User: The target is the phage minor structural protein GP20, possibly just one domain of it, and the binder is a 68-residue minibinder.
Target sequence: MEEIMKREFLADLGLSDEVIDKVMAEHGKTVQDTQNKLKTAKDELEAKDADLATANQTITELQKSNTDNAELQKQVEDYQTKLSEAEAQRQADRKTAYIELGLTKAGVKNSKAVSALLDLEKIAEDDKGWTGLDDQLSALKESDSYLFESESQSQPTPVITAGGNPDGAPAGEKDAWAEVAARYQ
Starting design: DDDDDDDDDDDDRKVLMKIERFTRRFNRRLRRILRMMIKILEKNMSSGKNKKKLRKIIEKLQEQLKRI

Computed backbone of the complex, before any changes:
């Protein structure tokens, strides 16, 4: 299925270079549009922090202005708990979104199967972003490579390589190939 | 759940729809919380104490509901 949009796949169907170029250009527009929508959707989920903060501020003002009404204060505490539960769900949803996007970028064949192999407690967000997923995916690629699309069949191998080589100097034909491809742009 | 298919390789569109659903679910949940809080405050206004302060808080919650 994923091989449908590879240039090699289209050439194997007997399509001319001109037709292949048009198909690849149109595919690229669709992929970019989807990536833009993904960024927007992720940003909207992130921005819900502000809505929650506003609600908490309003409730704090209520508590300060009604300190002598114990029954009301108890009801307010119940709704503070509900707000905390909503935030906890949003944080879980943000984590799910991060993981699922990461699985897609890694070329996972079955996200359900790979998600079941992840240690979710080691996936966390700090000031600099999410940590713990990339290491686990790299380990799974080595131990259970059948769970991932092969590099010869994965269309974004140069993109994955560029993102996956933070240490530099990975010996290999792959890095040289990515540099050559970049020059022909 | 109804979405339990043997997933194809997590099409970016499936992930997009899931993230959009998360935001809609959060908005629906937050609106419900704010509406219920407004109802509680309106009930407490009938007891006569701090009516002006409670009305101001209710107005803030209603304004937030309009924006969500």
């Amino acid at each position: 299925m994923e091989e449908i949009m590879k240039r090699e796949f289209l050439a194997d169907l007997g399509l001319s270079d001109e037709v292949i170029d048009k198909v690849m250009a149109e595919h690229g527009k669709t992929v970019q549009d989807t990536q833009n929508k993904l960024k927007t959707a992720k940003d909207e989920l992130e921005a819900k922090d502000a809505d929650l903060a506003t609600a908490n501020q309003t409730i704090t003002e209520l508590q300060k202005s009604n300190t002598d009404n114990a029954e009301l204060q108890k009801q307010v505490e119940d709704y503070q708990t509900k707000l905390s539960e909503a935030e906890a769900q949003r944080q879980a949803d943000r984590k799910t979104a991060y993981i699922e996007l990461g699985l897609t970028k890694a070329g996972v064949k079955n996200s359900k199967a790979v998600s079941a192999l992840l240690d979710l407690e080691k996936i966390a967000e700090d000031d600099k972003g999410w940590t713990g997923l990339d290491d686990q995916l790299s380990a799974l690629k080595e131990s259970d490579s059948y769970l991932f699309e092969s590099e010869s069949q994965s269309q974004p191998t140069p993109v994955i390589t560029a993102g996956g080589n933070p240490d530099g100097a990975p010996a290999g034909e792959k890095d040289a190939w990515a540099e050559v491809a970049a020059r022909y742009q | 759940d109804d979405d339990d298919d043997d997933d194809d390789d997590d099409d970016d569109r499936k992930v997009l729809m899931k993230i959009e659903r998360f935001t809609r679910r959060f908005n629906r949940r937050l609106r419900r919380i704010l509406r219920m809080m407004i109802k509680i405050l309106e009930k407490n206004m009938s007891s006569g104490k701090n009516k002006k302060k409670l009305r101001k808080i209710i107005e803030k919650l209603q304004e937030q509901l309009k924006r969500i």
Structures and outcomes here are all computer estimates from predicted interfaces; nothing has been measured. The first step is K18N/I33M, both on the binder's first helix. What happens?

Reply: Computed binding goes down sharply, so the starting design remains the reference. K18 forms a salt bridge with the target's E100; N18 keeps only a hydrogen bond there. M33 still packs on the target's Y79, K82 and L83, as I33 does, but the whole pose shifts. Losing a charge pair at E100 probably hurts, though the two edits can't be separated.

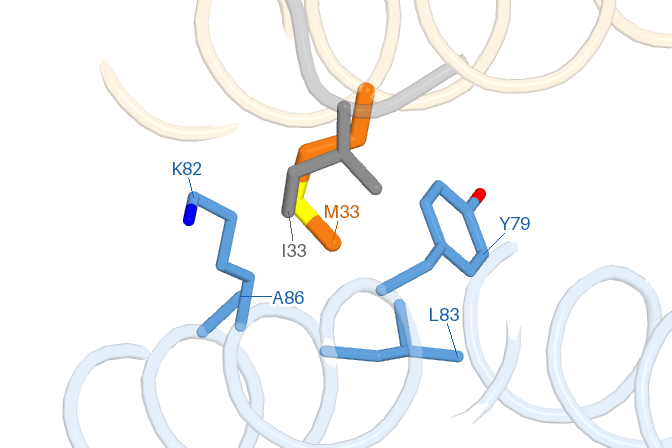
Close-up of I33M near the target's Y79, K82, L83 and A86, with the old side chain gray, the new one orange and the target's residues blue. Only one of the repeated predictions is pictured each time, with dashes for its possible hydrogen bonds; the text follows the consensus of the predictions, so the two can differ.

User: Next is D12E/L41F. One edit lengthens an acid near the start of the first helix; the other puts an aromatic ring near that helix's end. How does the pair fare?

Reply: It falls far behind in the prediction, and the reference stays. E12 repeats D12's contacts, a hydrogen bond to the target's Q35 and packing on L38. F41 even touches more than L41 did, adding the target's N66 and V76 to L62 and L72. Elsewhere, however, the binder's R29 loses its salt bridge with the target's E85. The bulkier ring may disturb the fit, but the contacts don't settle it.

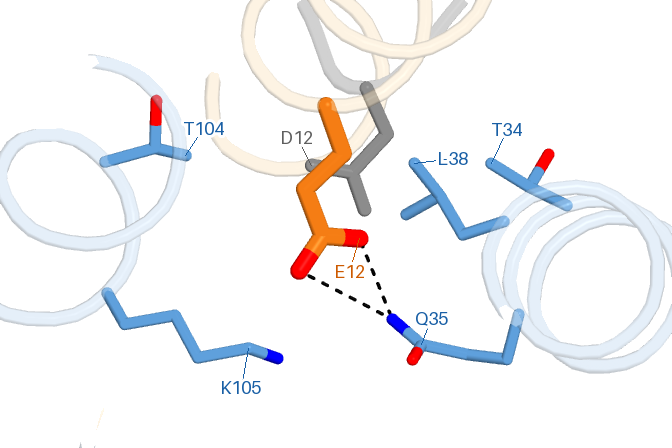
Close-up of D12E beside the target's T34, Q35, L38, T104 and K105.

User: Now D10S/R29Q. D10 has no steady contact with the target, while R29 sits mid-helix, packed on E85 and A86 and salt-bridged to E85. What does swapping both do?

Reply: Predicted binding is essentially unchanged, so the reference is kept. S10 is as detached from the target as D10 was. Q29 loses the salt bridge and merely grazes the target's A86. The likely reading is that the R29 charge pair, at the edge of the contact, adds little to the modelled interface.

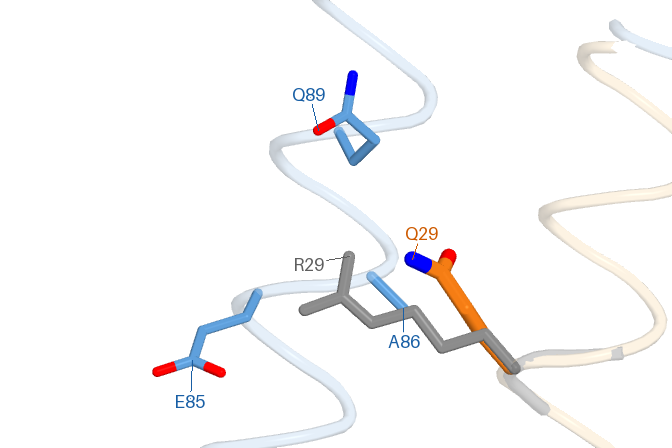
Close-up of R29Q near the target's E85, A86 and Q89.

User: The following step is N50Q/Q64E. N50 is in the loop between the helices, and Q64 is near the end of the second helix. Does either residue matter?

Reply: The modelled interface deteriorates badly with the pair, and neither edit is kept. Position 50 only skims the target in both versions. Q64 hydrogen-bonds to the backbone of the target's D51 and packs on T54 and A55. E64 loses that bond and sits near D51, acid beside acid. That repulsion is a plausible cause, though N50Q isn't ruled out.

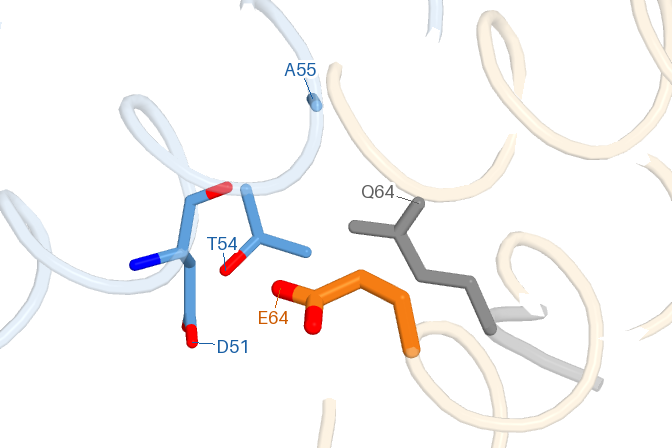
Close-up of Q64E near the target's D51, T54 and A55.

User: What about F26M/L61M? This puts methionine in place of a phenylalanine on the first helix and a leucine on the second.

Reply: The pair is predicted to bind much more weakly, and the reference stands. In the reference, F26 packs on the target's K48, L52, A86 and R90, and L61 on T58. With both edits, the model no longer settles on a trustworthy arrangement, so no new contacts can be read. Methionine is greasy but has no ring, and may fill the F26 site less well; the share owed to L61M is unknown.

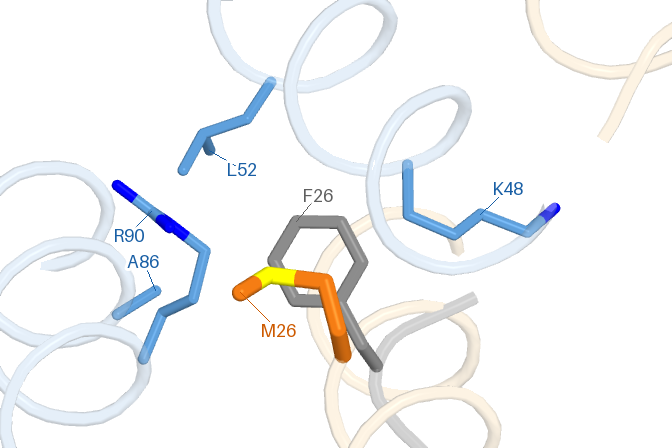
Close-up of F26M near the target's K48, L52, A86 and R90.

User: Then I57A/Q64G, which trims two side chains on the second helix. Can the interface spare them?

Reply: Not according to the model: computed binding drops steeply, and both edits are dropped. I57 packs on the target's E61 and L62, while Q64 holds the D51 backbone and covers T54 and A55. The variant's placement is too uncertain to give contacts of its own. Alanine and glycine offer far less surface to pack with, which probably explains the loss, but not how it divides between the two positions.

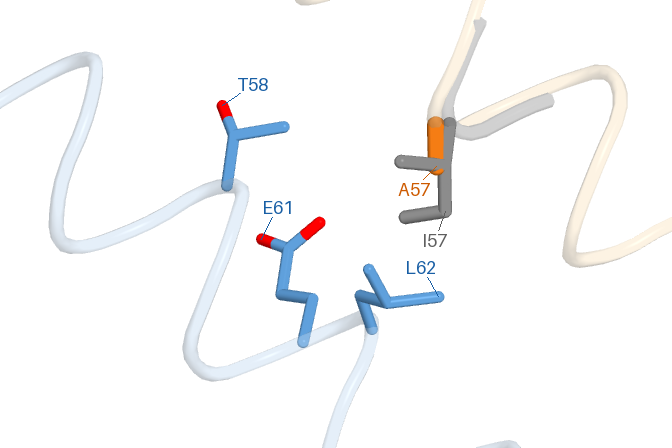
I57A laid onto the earlier design's pose, near the target's T58, E61 and L62.

User: The next step goes larger, with I19W/R29Y on the first helix. I19 rests on the target's A41 and A97. Is there room?

Reply: Apparently not, since the pair comes out far behind in the prediction and the reference is unchanged. No dependable pose emerges for either new side chain. Tryptophan is much bulkier than isoleucine, so crowding against those two alanines is a reasonable guess. R29Y also removes the salt bridge with the target's E85, and its effect can't be told apart from that of I19W.

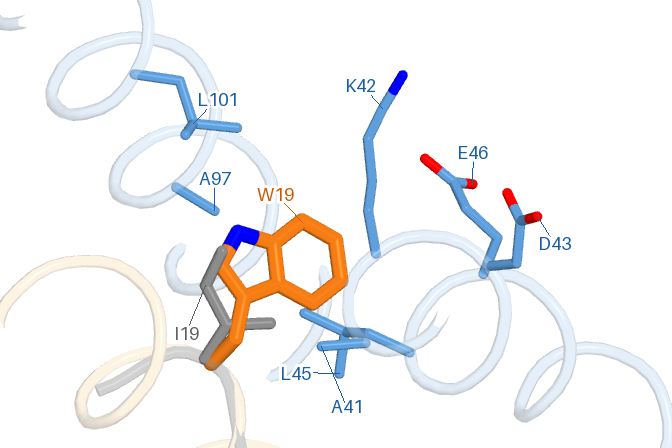
I19W laid onto the earlier design's pose, near the target's A41, K42, D43, L45, E46, A97 and L101.

User: Step eight is V15S/L41F. V15 packs on the target's L38, E100 and L101, and L41F returns with a new partner. What now?

Reply: Predicted binding is much weaker, and the reference carries on as before. The model can't place this variant reliably, so only the old contacts are informative. Serine is smaller and more polar than valine, a poor match for the target's leucines at 38 and 101. L41F has now been in two heavily losing pairs, which casts suspicion on it without proving its part.

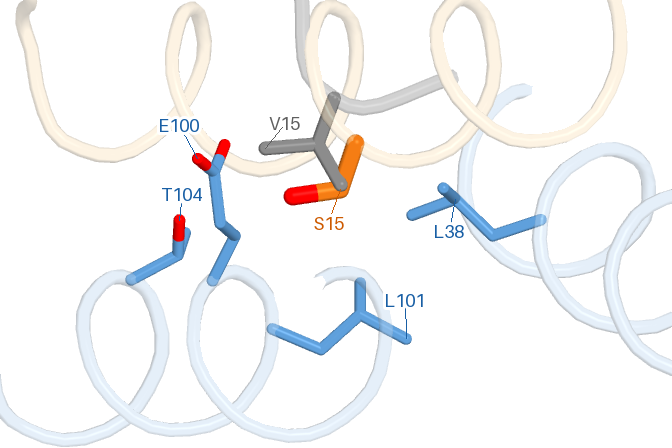
V15S laid onto the earlier design's pose, near the target's L38, E100, L101 and T104.

User: Now E20R/T23I. Both residues are on the first helix and only brush the target, E20 at A41 and T23 at A41, E44, L45 and K48. Does changing them help?

Reply: The modelled interface improves, and both edits are carried forward in a new reference. I23 now packs firmly on the target's A41, E44 and L45, while R20 just skims K37. Trading threonine's hydroxyl for more hydrocarbon likely suits A41 and L45, though E20R isn't tested alone. Elsewhere, the binder's D11 gains packing on the target's T104, and N50 now hydrogen-bonds to the backbone of S65.

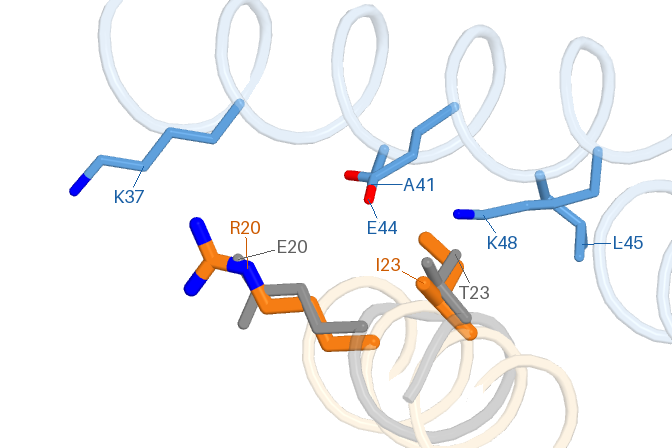
Close-up of T23I and E20R near the target's K37, A41, E44, L45 and K48.

User: On that new reference, the next pair is F26I/N27W, neighbours on the first helix. F26 packs on K48, L52 and R90, and N27 hydrogen-bonds to K48. What follows?

Reply: Computed binding goes down heavily, and the reference holds. The model loses confidence in how the variant sits. Isoleucine is smaller than phenylalanine and lacks its ring, so it may leave the F26 site underfilled, as methionine might have earlier. Tryptophan is far larger than asparagine and could crowd its surroundings. Either edit could be responsible.

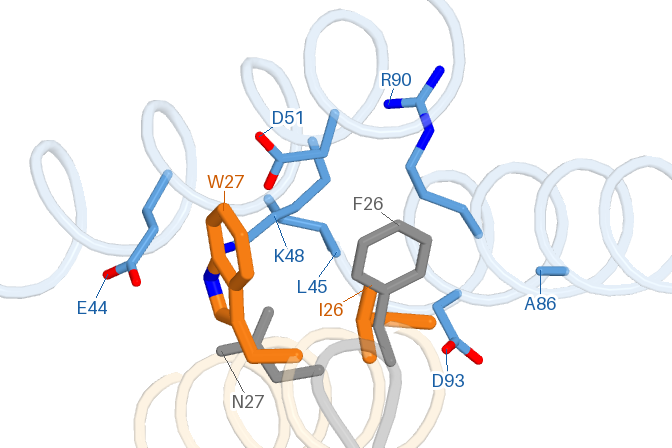
F26I and N27W laid onto the earlier design's pose, near the target's E44, L45, K48, D51, A86, R90 and D93.

User: Next, L41S/K53D. L41 packs on the target's L62 and L72, and K53, at the start of the second helix, packs on S65. How costly is it to make one polar and reverse the other's charge?

Reply: The prediction shows no real cost or gain, so the reference is retained. S41 barely reaches the target's L62 and leaves L72, while D53 still packs on S65. The binder's R29 also loses its salt bridge with the target's E85, and R25 gains packing on Q89. The L41 contact seems to be one the modelled interface can spare, at least beside K53D.

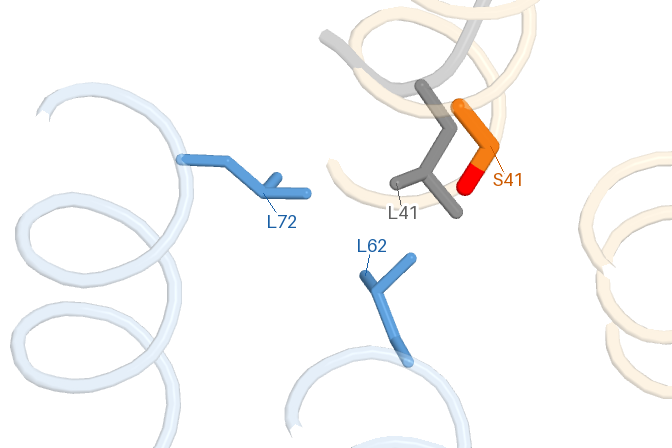
Close-up of L41S near the target's L62 and L72.

User: What does N27Y/R29H do? It puts two rings on the first helix, where N27 bonds to the target's K48 and R29 to E85.

Reply: The pair is predicted to bind far more weakly, and neither edit is adopted. Once again the variant has no pose worth reading. Tyrosine, like the tryptophan tried before it, is much larger than asparagine, so position 27 may have little room for bulk. R29H is an equally open suspect here.

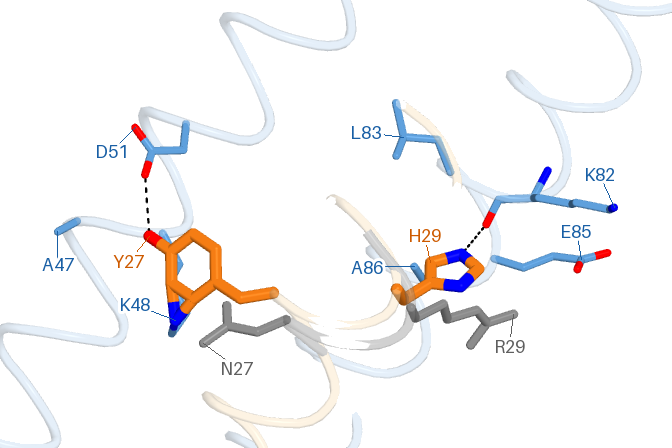
Close-up of R29H and N27Y near the target's A47, K48, D51, K82, L83, E85 and A86.

User: R29H comes back with D4N, an edit in the loose stretch at the binder's start. Does that help separate things?

Reply: It does, somewhat: the modelled interface again deteriorates badly, and the reference stays. Position 4 has no steady target contact before or after, so suspicion falls on R29H. H29 keeps its packing on the target's A86 but loses E85. Yet R29Q also lost that salt bridge and held level, so the missing charge pair alone doesn't explain the drop, and the contacts offer no better reason.

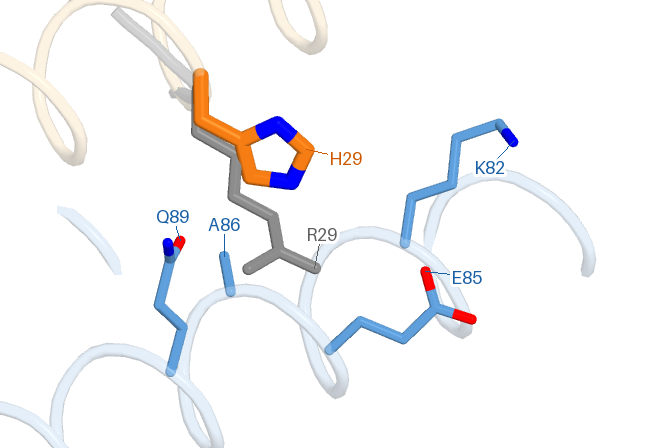
Close-up of R29H near the target's K82, E85, A86 and Q89.

User: The next step is M37L/I40L, swapping one greasy side chain for another at two places late in the first helix. M37 packs on Y79, and I40 on Q75 and Y79. Is there any difference?

Reply: Yes, the pair comes out ahead in the prediction, and both leucines join the reference. L37 keeps the target's Y79 and adds I59; L40 keeps Q75 and trades Y79 for L72. Better-matched greasy contact is the likely benefit, shared between the two edits. The N50 hydrogen bond to the S65 backbone disappears, apparently without deciding the result.

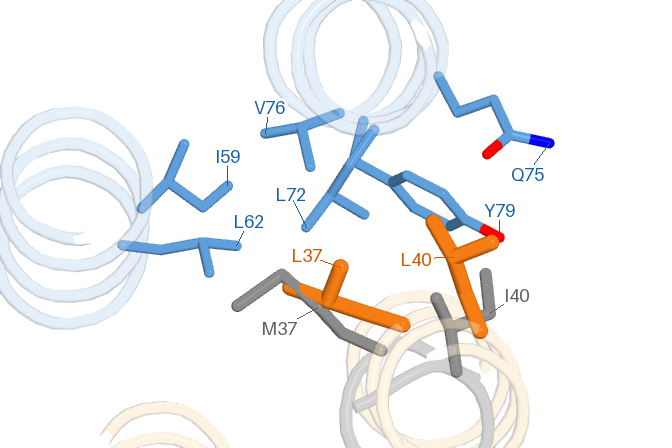
Close-up of I40L and M37L near the target's I59, L62, L72, Q75, V76 and Y79.

User: From this reference, D12E/Q64L. D12E has been seen before, but leucine is new at 64. What does the model say?

Reply: Predicted binding holds steady, so the reference isn't replaced. E12 again keeps the hydrogen bond to the target's Q35 and the packing on L38. L64 gives up the bond to the D51 backbone but packs on D51, T54 and A55. Leucine's bulk probably makes up for the lost bond, something neither glycine nor a charged glutamate would do as well.

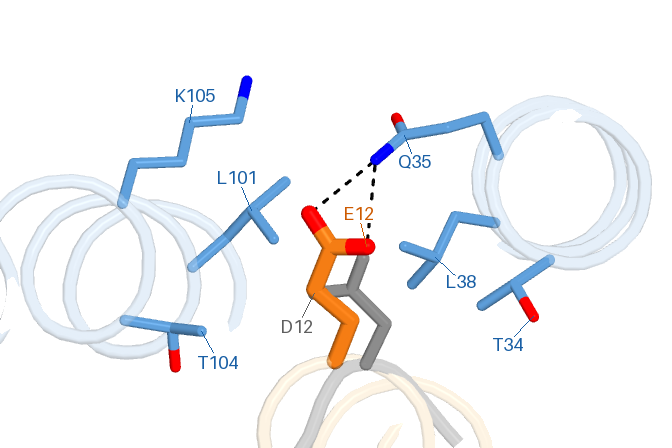
Close-up of D12E near the target's T34, Q35, L38, L101, T104 and K105.

User: Now D7E/D11P, near the start of the first helix. D7 has no steady contact, and D11 packs on the target's T104. Does a proline upset this?

Reply: No, computed binding stays level, and the reference remains. E7 is still clear of the target, and P11 still packs on T104. Proline is often disruptive within a helix, but is usually better tolerated near its beginning, which may be why it passes here.

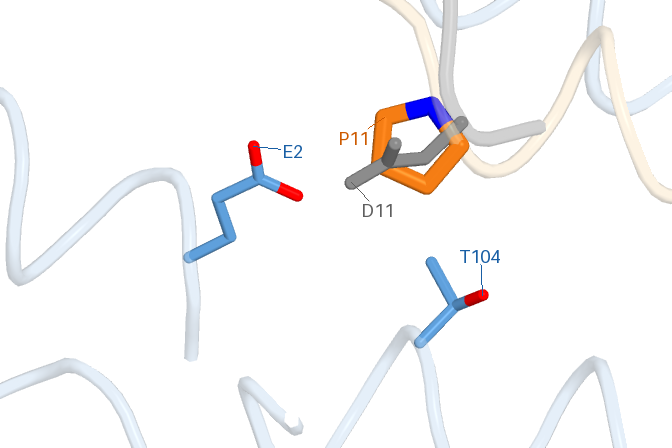
Close-up of D11P near the target's E2 and T104.

User: Then D9N/D12N, which removes two negative charges in the same region. D9 hydrogen-bonds to T34, and D12 to Q35. Are the charges needed?

Reply: The model sees no meaningful change, and the reference is kept. N9 holds its bond to the target's T34 and adds packing on V31. N12 loses the bond to Q35 but still packs on L38. Since both partners are uncharged, the acids' charge probably matters little there.

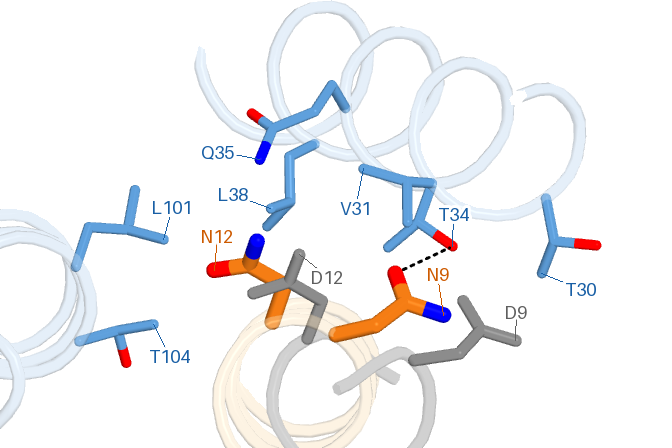
Close-up of D12N and D9N near the target's T30, V31, T34, Q35, L38, L101 and T104.

User: And D11Q/I33Y? I33 packs on the target's K82 and L83 midway along the first helix, and tyrosine would add a ring.

Reply: Predicted binding is far weaker, so neither edit is taken up. Y33 contacts Y79 as well as K82 and L83, while Q11 only grazes T104. Meanwhile, the binder's R29 loses E85 and I57 loses E61. Tyrosine's extra size may disturb the surrounding fit, since the local contacts alone look no poorer.

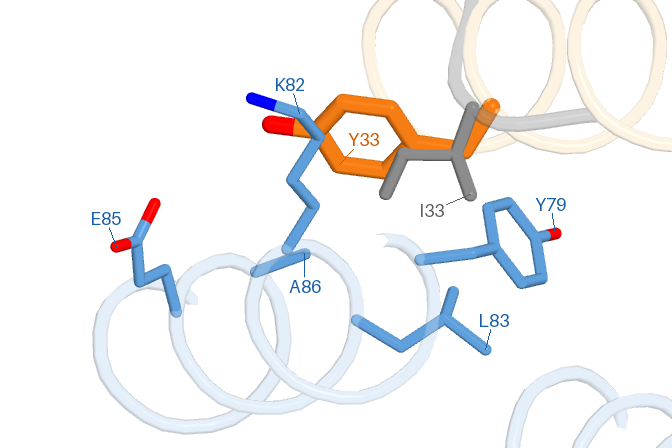
Close-up of I33Y near the target's Y79, K82, L83, E85 and A86.

User: So which design ends up best overall?

Reply: It is the reference set by M37L/I40L: the starting design plus E20R, T23I, M37L and I40L. It is predicted to bind more tightly than the start.
Final design: DDDDDDDDDDDDRKVLMKIRRFIRRFNRRLRRILRMLIKLLEKNMSSGKNKKKLRKIIEKLQEQLKRI

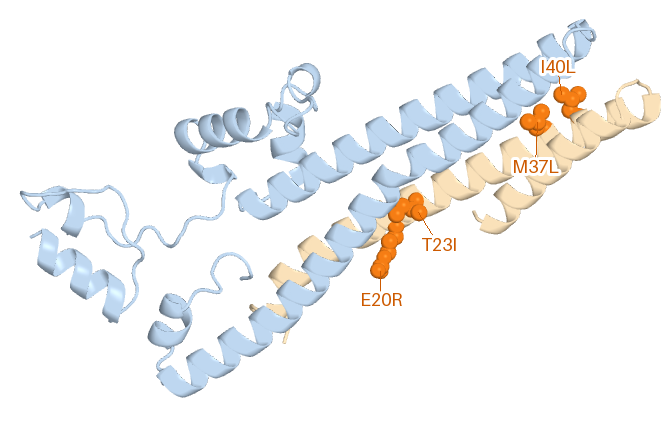
The whole final complex, target pale blue and binder pale orange, with the side chains that differ from the start as orange spheres.

User: What does this target want from a binder, then?

Reply: The predictions favor a long first helix with a greasy face, supported by a second helix. V15, I19, I23, F26, I33, L37 and L40 carry much of that face. Position 23 favors isoleucine over threonine, and 37 and 40 favor leucine, though each gain came with a partner edit. Keep phenylalanine at 26, since methionine and isoleucine both sat in heavily losing pairs. Keep isoleucine at 33 too, as methionine and tyrosine fared no better.

Around that face, K18 suits the target's acidic E100. On the second helix, I57 and L61 add greasy cover, and position 64 wants a side chain with some bulk and no negative charge: glutamine or leucine, not glutamate or glycine.

Some places are forgiving. Positions 9 and 12 accept asparagine, 12 also accepts glutamate, and 11 accepts proline. Serine at 41 is tolerated, whereas phenylalanine there was in two large losses. Position 29 accepts glutamine, but histidine looks harmful for reasons the contacts don't show.

Above all, avoid large rings at 19 and 27, and avoid shrinking V15 or I57. Those warnings come from paired edits, so they remain predictions to test one change at a time.